Biochemist: The target is a PAAR domain-containing protein from Pseudomonadota: MATRYYITLGASTTAGGTVTSASSLLALDGVKVALEGDQVSCPVCGTTGIIGLDGPRLPARHDGRQYALDGDLCLCRCDPPPRLVAVQHLCGQ

The starting nanobody is: EVQLVESGGGLVQAGGSLRLSCAASGSTIENRLLRWYRQAPGKQRELVASIYRRDLTRYVDSVKGRFTISRDNAENTLYLQMNSLKPEDTAVYYCWDYGGYYSDKTYWGQGTQVTVSS

Predicted complex (target, then binder):
Amino acid sequence: MATRYYITLGASTTAGGTVTSASSLLALDGVKVALEGDQVSCPVCGTTGIIGLDGPRLPARHDGRQYALDGDLCLCRCDPPPRLVAVQHLCGQ
Amino acid sequence: EVQLVESGGGLVQAGGSLRLSCAASGSTIENRLLRWYRQAPGKQRELVASIYRRDLTRYVDSVKGRFTISRDNAENTLYLQMNSLKPEDTAVYYCWDYGGYYSDKTYWGQGTQVTVSS
């Protein structure tokens, strides 16, 4: 299985959105890793979405929420939902 | 090969209730992003409600408190419970399934007509 890199605070989406919260205790070079349910802005539809999980992953959790990975979803009002884009390629699953 | 078939539409008086069903075949709906959309005559198709994974639901403001989206994994069926219906809810209602990581396709049902009379 190809490595899926962690999504960190400030990462972008394929629609130009931005991850605006990161609720885990994991930090990579001082930048926190986001979880399922963290906030993502979307400039295309103008709504704030949340991170939704999509695709294969390991079952690691923080407070019952799984870690966000490259290719996960911005659950805003867009059809289809934009995908998150990892900005670091050192750590993943 | 994914097929979505809506049912449960009809004519109802204002203040009434309907439950729409969307039976899925060709894939399972468990843990998927699913939505209901509607399209009134002469208008663009609009989002009504979404359900993500187990029980995370979102609604447009015009239906909050009146409509409930739900899913039955054993029957592979998506539902929309519509209460306190208004003439403004008159539309063709469509279910929508996001194919996700492997296919990146979206699938639409054929639609079911809901008509709310005053």
């Amino acid at each position: 299985m190809a490595t899926r890199y962690y999504i960190t605070l400030g990462a972008s989406t394929t629609a130009g959105g931005t991850v605006t919260s990161a609720s885990s205790l994991l930090a990579l070079d001082g930048v926190k890793v986001a979880l399922e349910g963290d906030q993502v802005s979307c400039p295309v539809c103008g709504t704030t979405g949340i991170i939704g999980l999509d695709g294969p992953r390991l079952p690691a959790r923080h407070d019952g929420r799984q870690y966000a990975l490259d290719g996960d979803l911005c659950l805003c009002r867009c059809d289809p939902p934009p995908r998150l884009v990892a900005v670091q390629h050192l750590c993943g699953q | 090969e994914v097929q979505l078939v809506e049912s449960g539409g009809g004519l109802v008086q204002a203040g009434g209730s309907l439950r729409l069903s969307c039976a899925a075949s060709g894939s399972t709906i468990e843990n998927r992003l699913l939505r209901w959309y509607r399209q009134a005559p002469g208008k663009q198709r609009e989002l009504v409600a979404s359900i993500y994974r187990r029980d995370l639901t979102r609604y447009v403001d015009s239906v909050k408190g009146r409509f409930t989206i739900s899913r039955d994994n054993a029957e592979n069926t998506l539902y929309l419970q519509m209460n306190s219906l208004k003439p403004e809810d008159t539309a063709v209602y469509y279910c929508w399934d996001y194919g996700g990581y492997y296919s990146d396709k979206t699938y639409w049902g054929q639609g079911t007509q809901v008509t709310v009379s005053s």

Structural biologist: Every structure and binding outcome here comes from prediction, not measurement.

Biochemist: Numbering sequentially along each chain, what do the binder edits T28D and Y98F do?

Structural biologist: T28 has no stable target contact; Y98, in CDR3, lies against the target's L73, P80 and P81 and hydrogen-bonds to its R83. The pair is computed to be favorable, and this mutant becomes the incumbent, the design that edits build on. F98 loses the hydrogen bond but keeps the packing, while the binder's S103 backbone picks up R83. Phenylalanine plausibly suits this nonpolar patch, though neither edit can take sole credit.

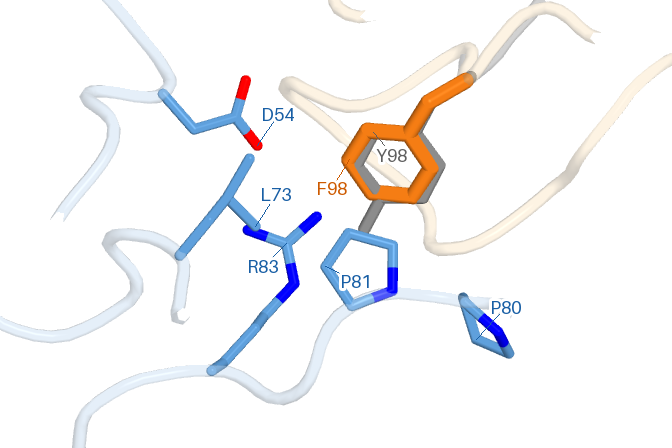
Y98F beside target L73, P80, P81 and R83, with the old side chain gray, the new one orange and target residues blue. In every panel, a dashed line is a polar contact in that particular model; the description keeps to bonds found in a majority of the models.

Biochemist: What about R35K with R53P?

Structural biologist: R35 hydrogen-bonds to the target backbone at C76 and C78, and R53 forms a salt bridge with target E36. The predicted effect is strongly negative. K35 reaches only C78, and P53 trades the bridge for contact with target L75. Lysine probably cannot span both backbone sites, and proline may distort CDR2.

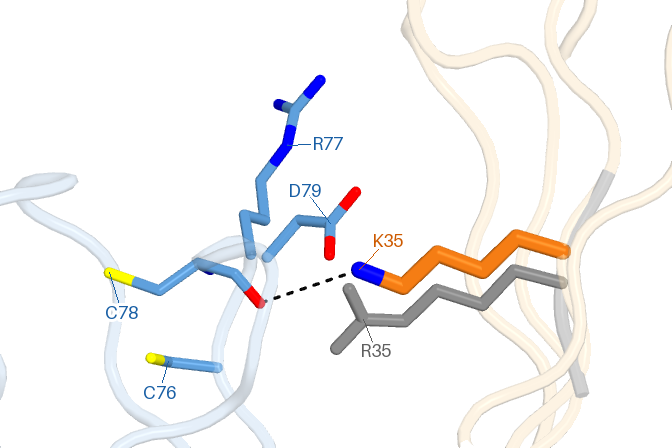
R35K beside target C76, R77, C78 and D79.

Biochemist: And R58M?

Structural biologist: R58, in CDR2, donates hydrogen bonds to the target backbone at T48 and L75. The edit is expected to reduce affinity. Methionine only grazes target L75 and C76, and its inability to donate those bonds likely explains the cost.

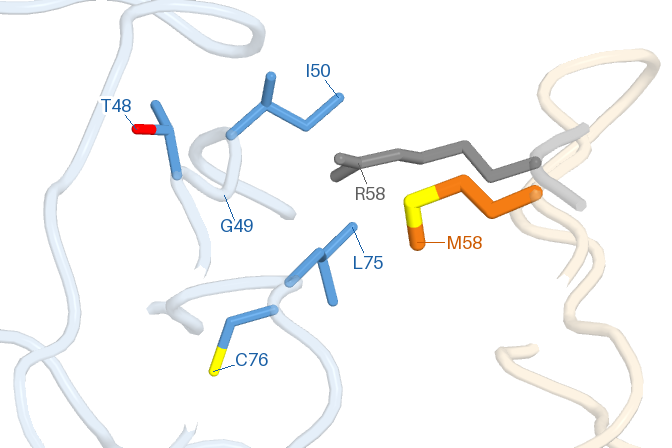
R58M near target T48, L75 and C76.

Biochemist: How does W96F fare?

Structural biologist: W96 rests against target D79 and P81 and hydrogen-bonds to D79. The swap is predicted to be very harmful. No reliable binding pose emerges, perhaps because phenylalanine has both a smaller surface and no ring NH to offer.

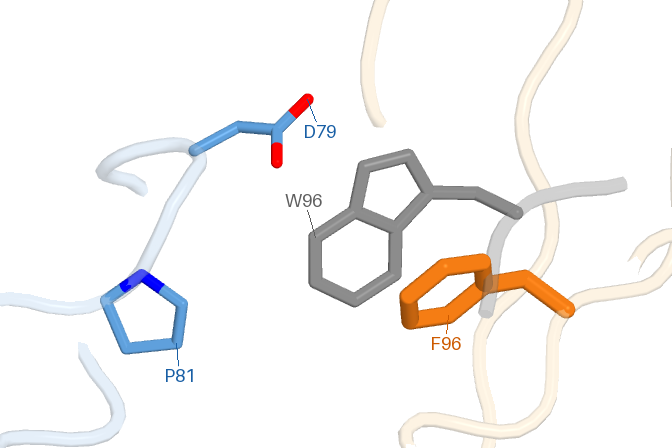
W96F with target D79 and P81.

Biochemist: Suppose R35N comes with G100Y?

Structural biologist: R35 holds the target backbone at C76 and C78, while G100 just brushes target D54 and R83. This mutant is computed to be highly unfavorable. Its placement is uncertain, so I can only suggest that asparagine is too short, tyrosine too bulky, or both.

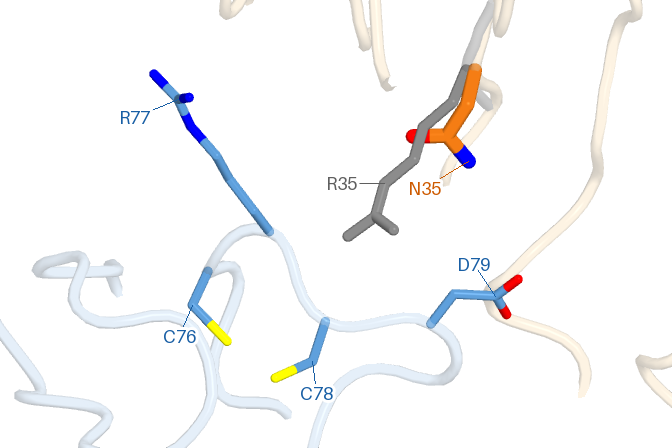
R35N laid onto the incumbent's pose, beside target C76 through D79.

Biochemist: What happens with Y102F?

Structural biologist: Y102, in CDR3, has no lasting hold on the target. The edit is expected to enhance affinity and is carried forward. F102 settles against target R4 and G55, and its backbone hydrogen-bonds to target D54. Without a hydroxyl to strip of water, the ring may tuck in more easily.

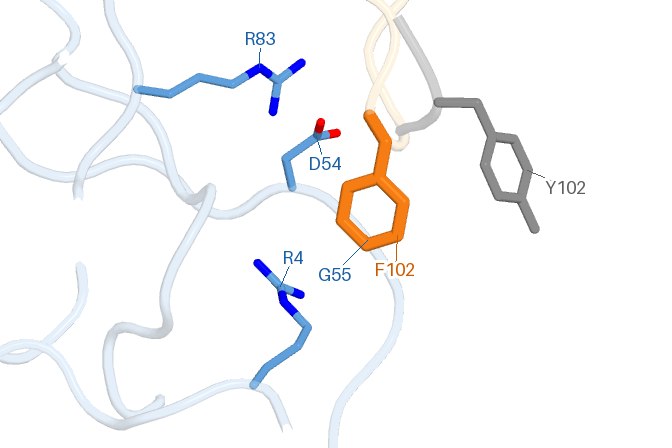
Y102F among target R4, D54, G55 and R83.

Biochemist: And L56I together with F98H?

Structural biologist: L56 leans on target I50, and F98 covers target L73, P80 and P81. The predicted effect is negative. I56 hardly reaches I50, and H98 loses P80. A smaller, more polar ring probably fits that patch less well, although the two effects are not separated.

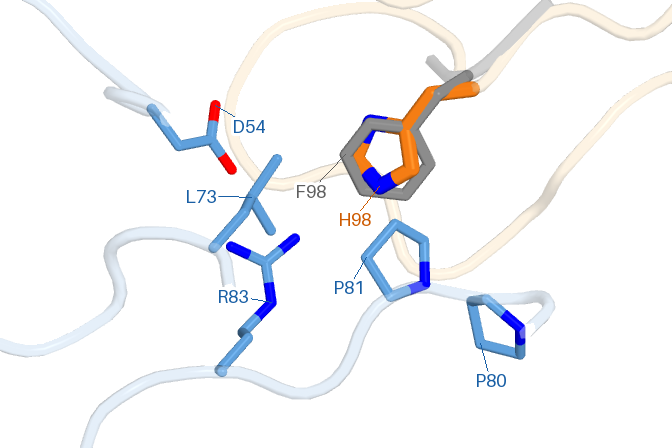
F98H facing target L73, P80 and P81.

Biochemist: What of R53G with L56V?

Structural biologist: R53 pairs with target E36 but also sits near the target's positively charged R61; L56 touches target I50. Together the edits are predicted to be helpful, giving a new incumbent. G53 makes no stable contact and V56 only skims I50, so new contacts do not explain the gain. Relief of charge repulsion might outweigh the lost salt bridge, but either edit could be responsible.

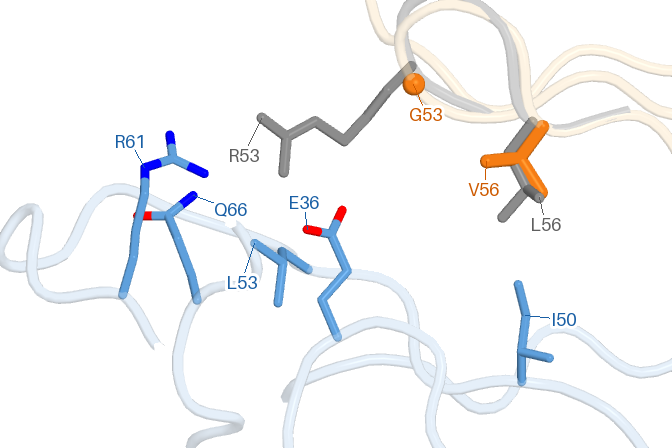
R53G and L56V near target E36, I50 and R61.

Biochemist: How about D104E?

Structural biologist: D104, in CDR3, forms a salt bridge with target R83 and sits against target P80. The edit is expected to reduce affinity sharply. E104 holds neither, and the binder's F98 and F102 lose contacts too. The charge is unchanged, so the extra methylene seems to spoil the fit.

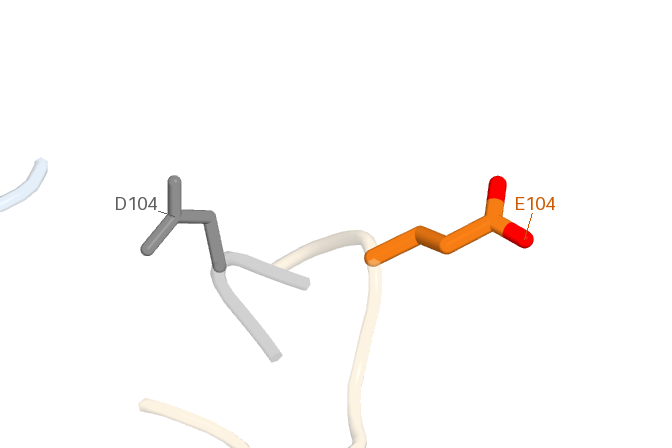
D104E, with the incumbent laid onto the mutant's pose and no target residue near enough to draw.

Biochemist: And Y52A with F98Y?

Structural biologist: Y52 lies against target E36, G52 and L75, hydrogen-bonding to E36 and the target's L53 backbone. F98 covers its nonpolar patch. The combination is computed to be very unfavorable, with no dependable pose. Since the starting design docks with Y98, I suspect mainly the loss of Y52's ring and hydroxyl, though that edit is not isolated.

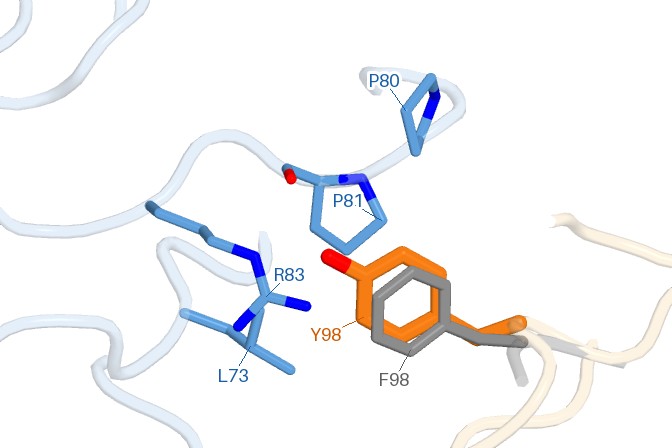
F98Y laid onto the incumbent's pose, beside target L73, P80, P81 and R83.

Biochemist: What does F98M do alone?

Structural biologist: It replaces the ring lying on target L73, P80 and P81. The predicted effect is severely negative, and no convincing complex emerges. Methionine is nonpolar too, which suggests that a flat, rigid shape also matters against these prolines.

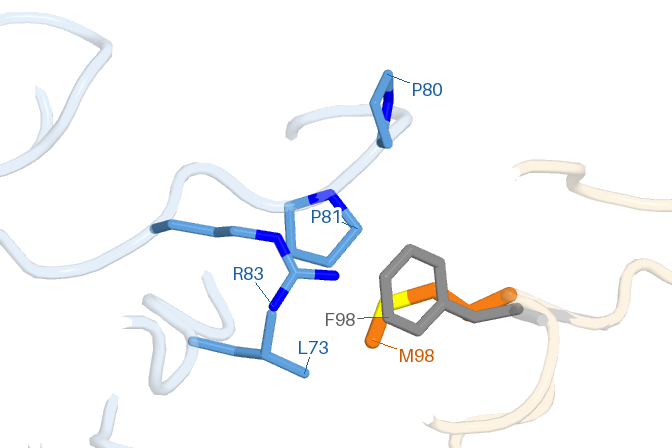
F98M laid onto the incumbent's pose, near target L73, P80 and P81.

Biochemist: What about R54P plus D104G?

Structural biologist: R54 has no consistent target partner, whereas D104 engages target P80 and R83. This mutant is predicted to be highly harmful. Neither new residue holds the target, and the binder's F98 and F102 lose the same contacts as with D104E. That echo points toward the missing aspartate, though proline may contribute.

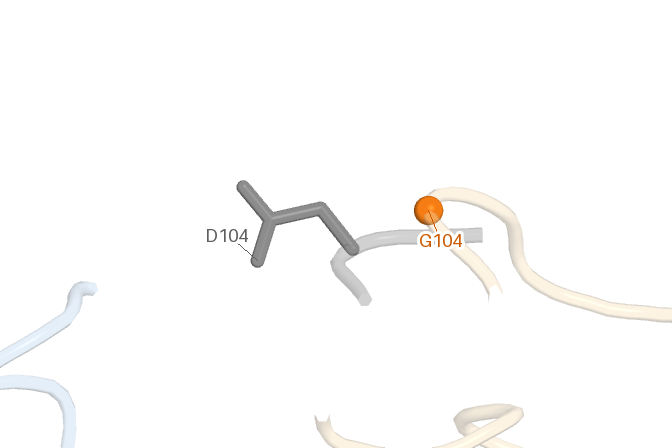
D104G, with the incumbent laid onto the mutant's pose and no target residue within drawing range.

Biochemist: And G100L with F102L?

Structural biologist: G100 lightly contacts target D54; F102 lies on target R4 and G55 and bonds to D54 through its backbone. The pair is expected to reduce affinity greatly. L102 keeps that bond but leaves R4 and G55, L100 finds no stable partner, and the binder's Y101 loses its own bond to D54. Losing the ring, losing glycine's flexibility, or both could explain it.

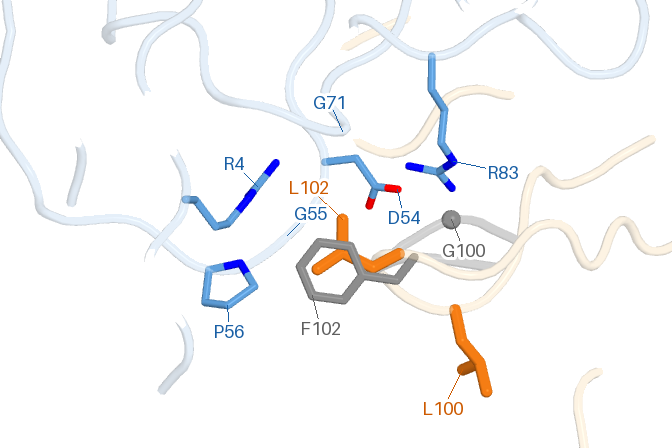
G100L and F102L near target R4, D54, G55 and P56.

Biochemist: How does F102W compare?

Structural biologist: It enlarges the ring that meets target R4 and G55. The edit is predicted to be harmless but no improvement, so F102 stays. W102 keeps R4 and adds a hydrogen bond to the target's D54 backbone, perhaps offsetting its lost contact with G55.

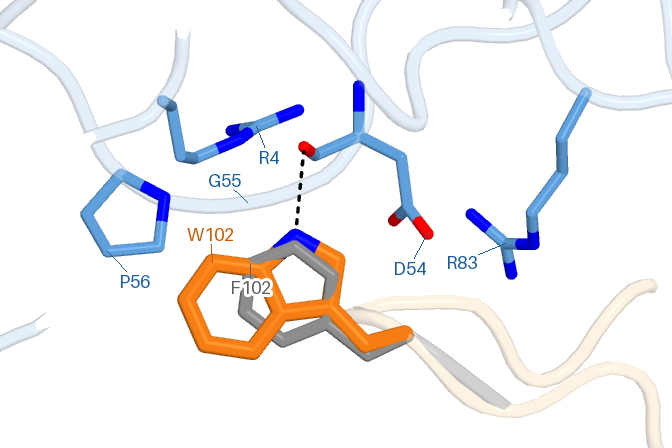
F102W beside target R4, D54 and G55.

Biochemist: And F102Y combined with D104G?

Structural biologist: F102 engages target R4, D54 and G55, and D104 engages target P80 and R83. The result is computed to be strongly unfavorable. Y102 merely grazes target P56, G104 holds nothing steadily, and the binder's W96 loses target D79 and P81. Both edits probably loosen CDR3, in unknown proportions.

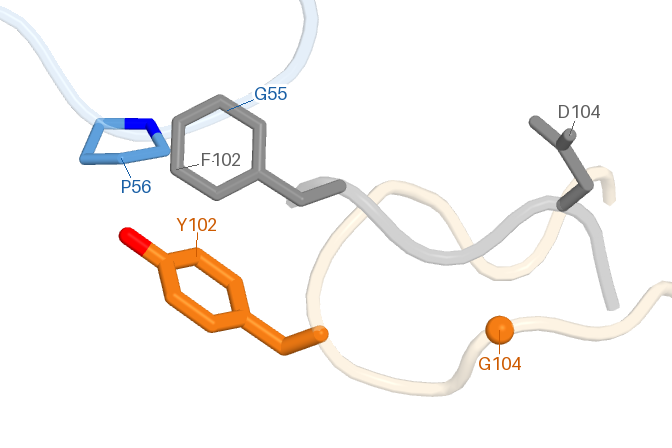
F102Y and D104G near target G55 and P56, with the incumbent laid onto the mutant's pose.

Biochemist: What does Y101H do?

Structural biologist: Y101 rests on target G55 and P56, and its backbone bonds to target D54. The predicted effect is roughly neutral, so the incumbent stands. H101 preserves those contacts, presumably because either ring can cover the loop and the bond needs only backbone.

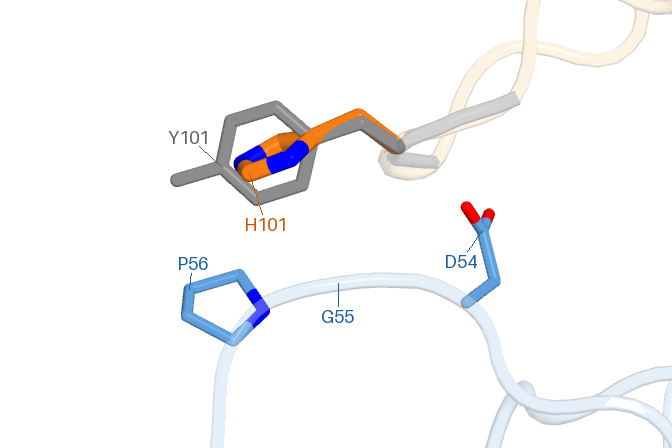
Y101H against target D54, G55 and P56.

Biochemist: Which design comes out best overall?

Structural biologist: The one carrying T28D, R53G, L56V, Y98F and Y102F, which together are expected to enhance affinity greatly over the start, with a confidently modelled interface: EVQLVESGGGLVQAGGSLRLSCAASGSDIENRLLRWYRQAPGKQRELVASIYGRDVTRYVDSVKGRFTISRDNAENTLYLQMNSLKPEDTAVYYCWDFGGYFSDKTYWGQGTQVTVSS

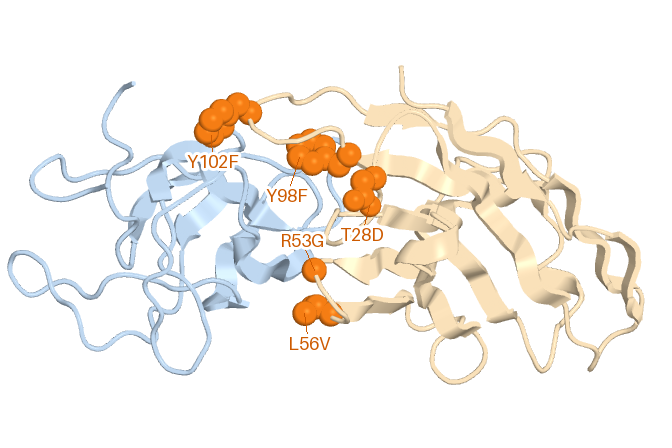
The final complex, with the target pale blue, the binder pale orange and side chains that differ from the start as orange spheres.

Biochemist: So what does this target want from a binder?

Structural biologist: The predictions favor an aromatic CDR3: tryptophan at 96 against target D79 and P81, phenylalanine at 98 on target L73, P80 and P81, tyrosine or histidine at 101 over target G55 and P56, and phenylalanine or tryptophan at 102 beside target R4. They also favor aspartate at 104 for target R83, arginines at 35 and 58 to hydrogen-bond with the target's backbone, and probably tyrosine at 52. Small residues at binder positions 53 and 56 do well as a pair.

They disfavor a smaller ring at 96, methionine at 58 or 98, and even glutamate at 104. On the less direct evidence of paired edits, they also argue against shortening 35 or 52, proline at 53 or 54, histidine at 98, bulk at 100, leucine at 102 and glycine at 104.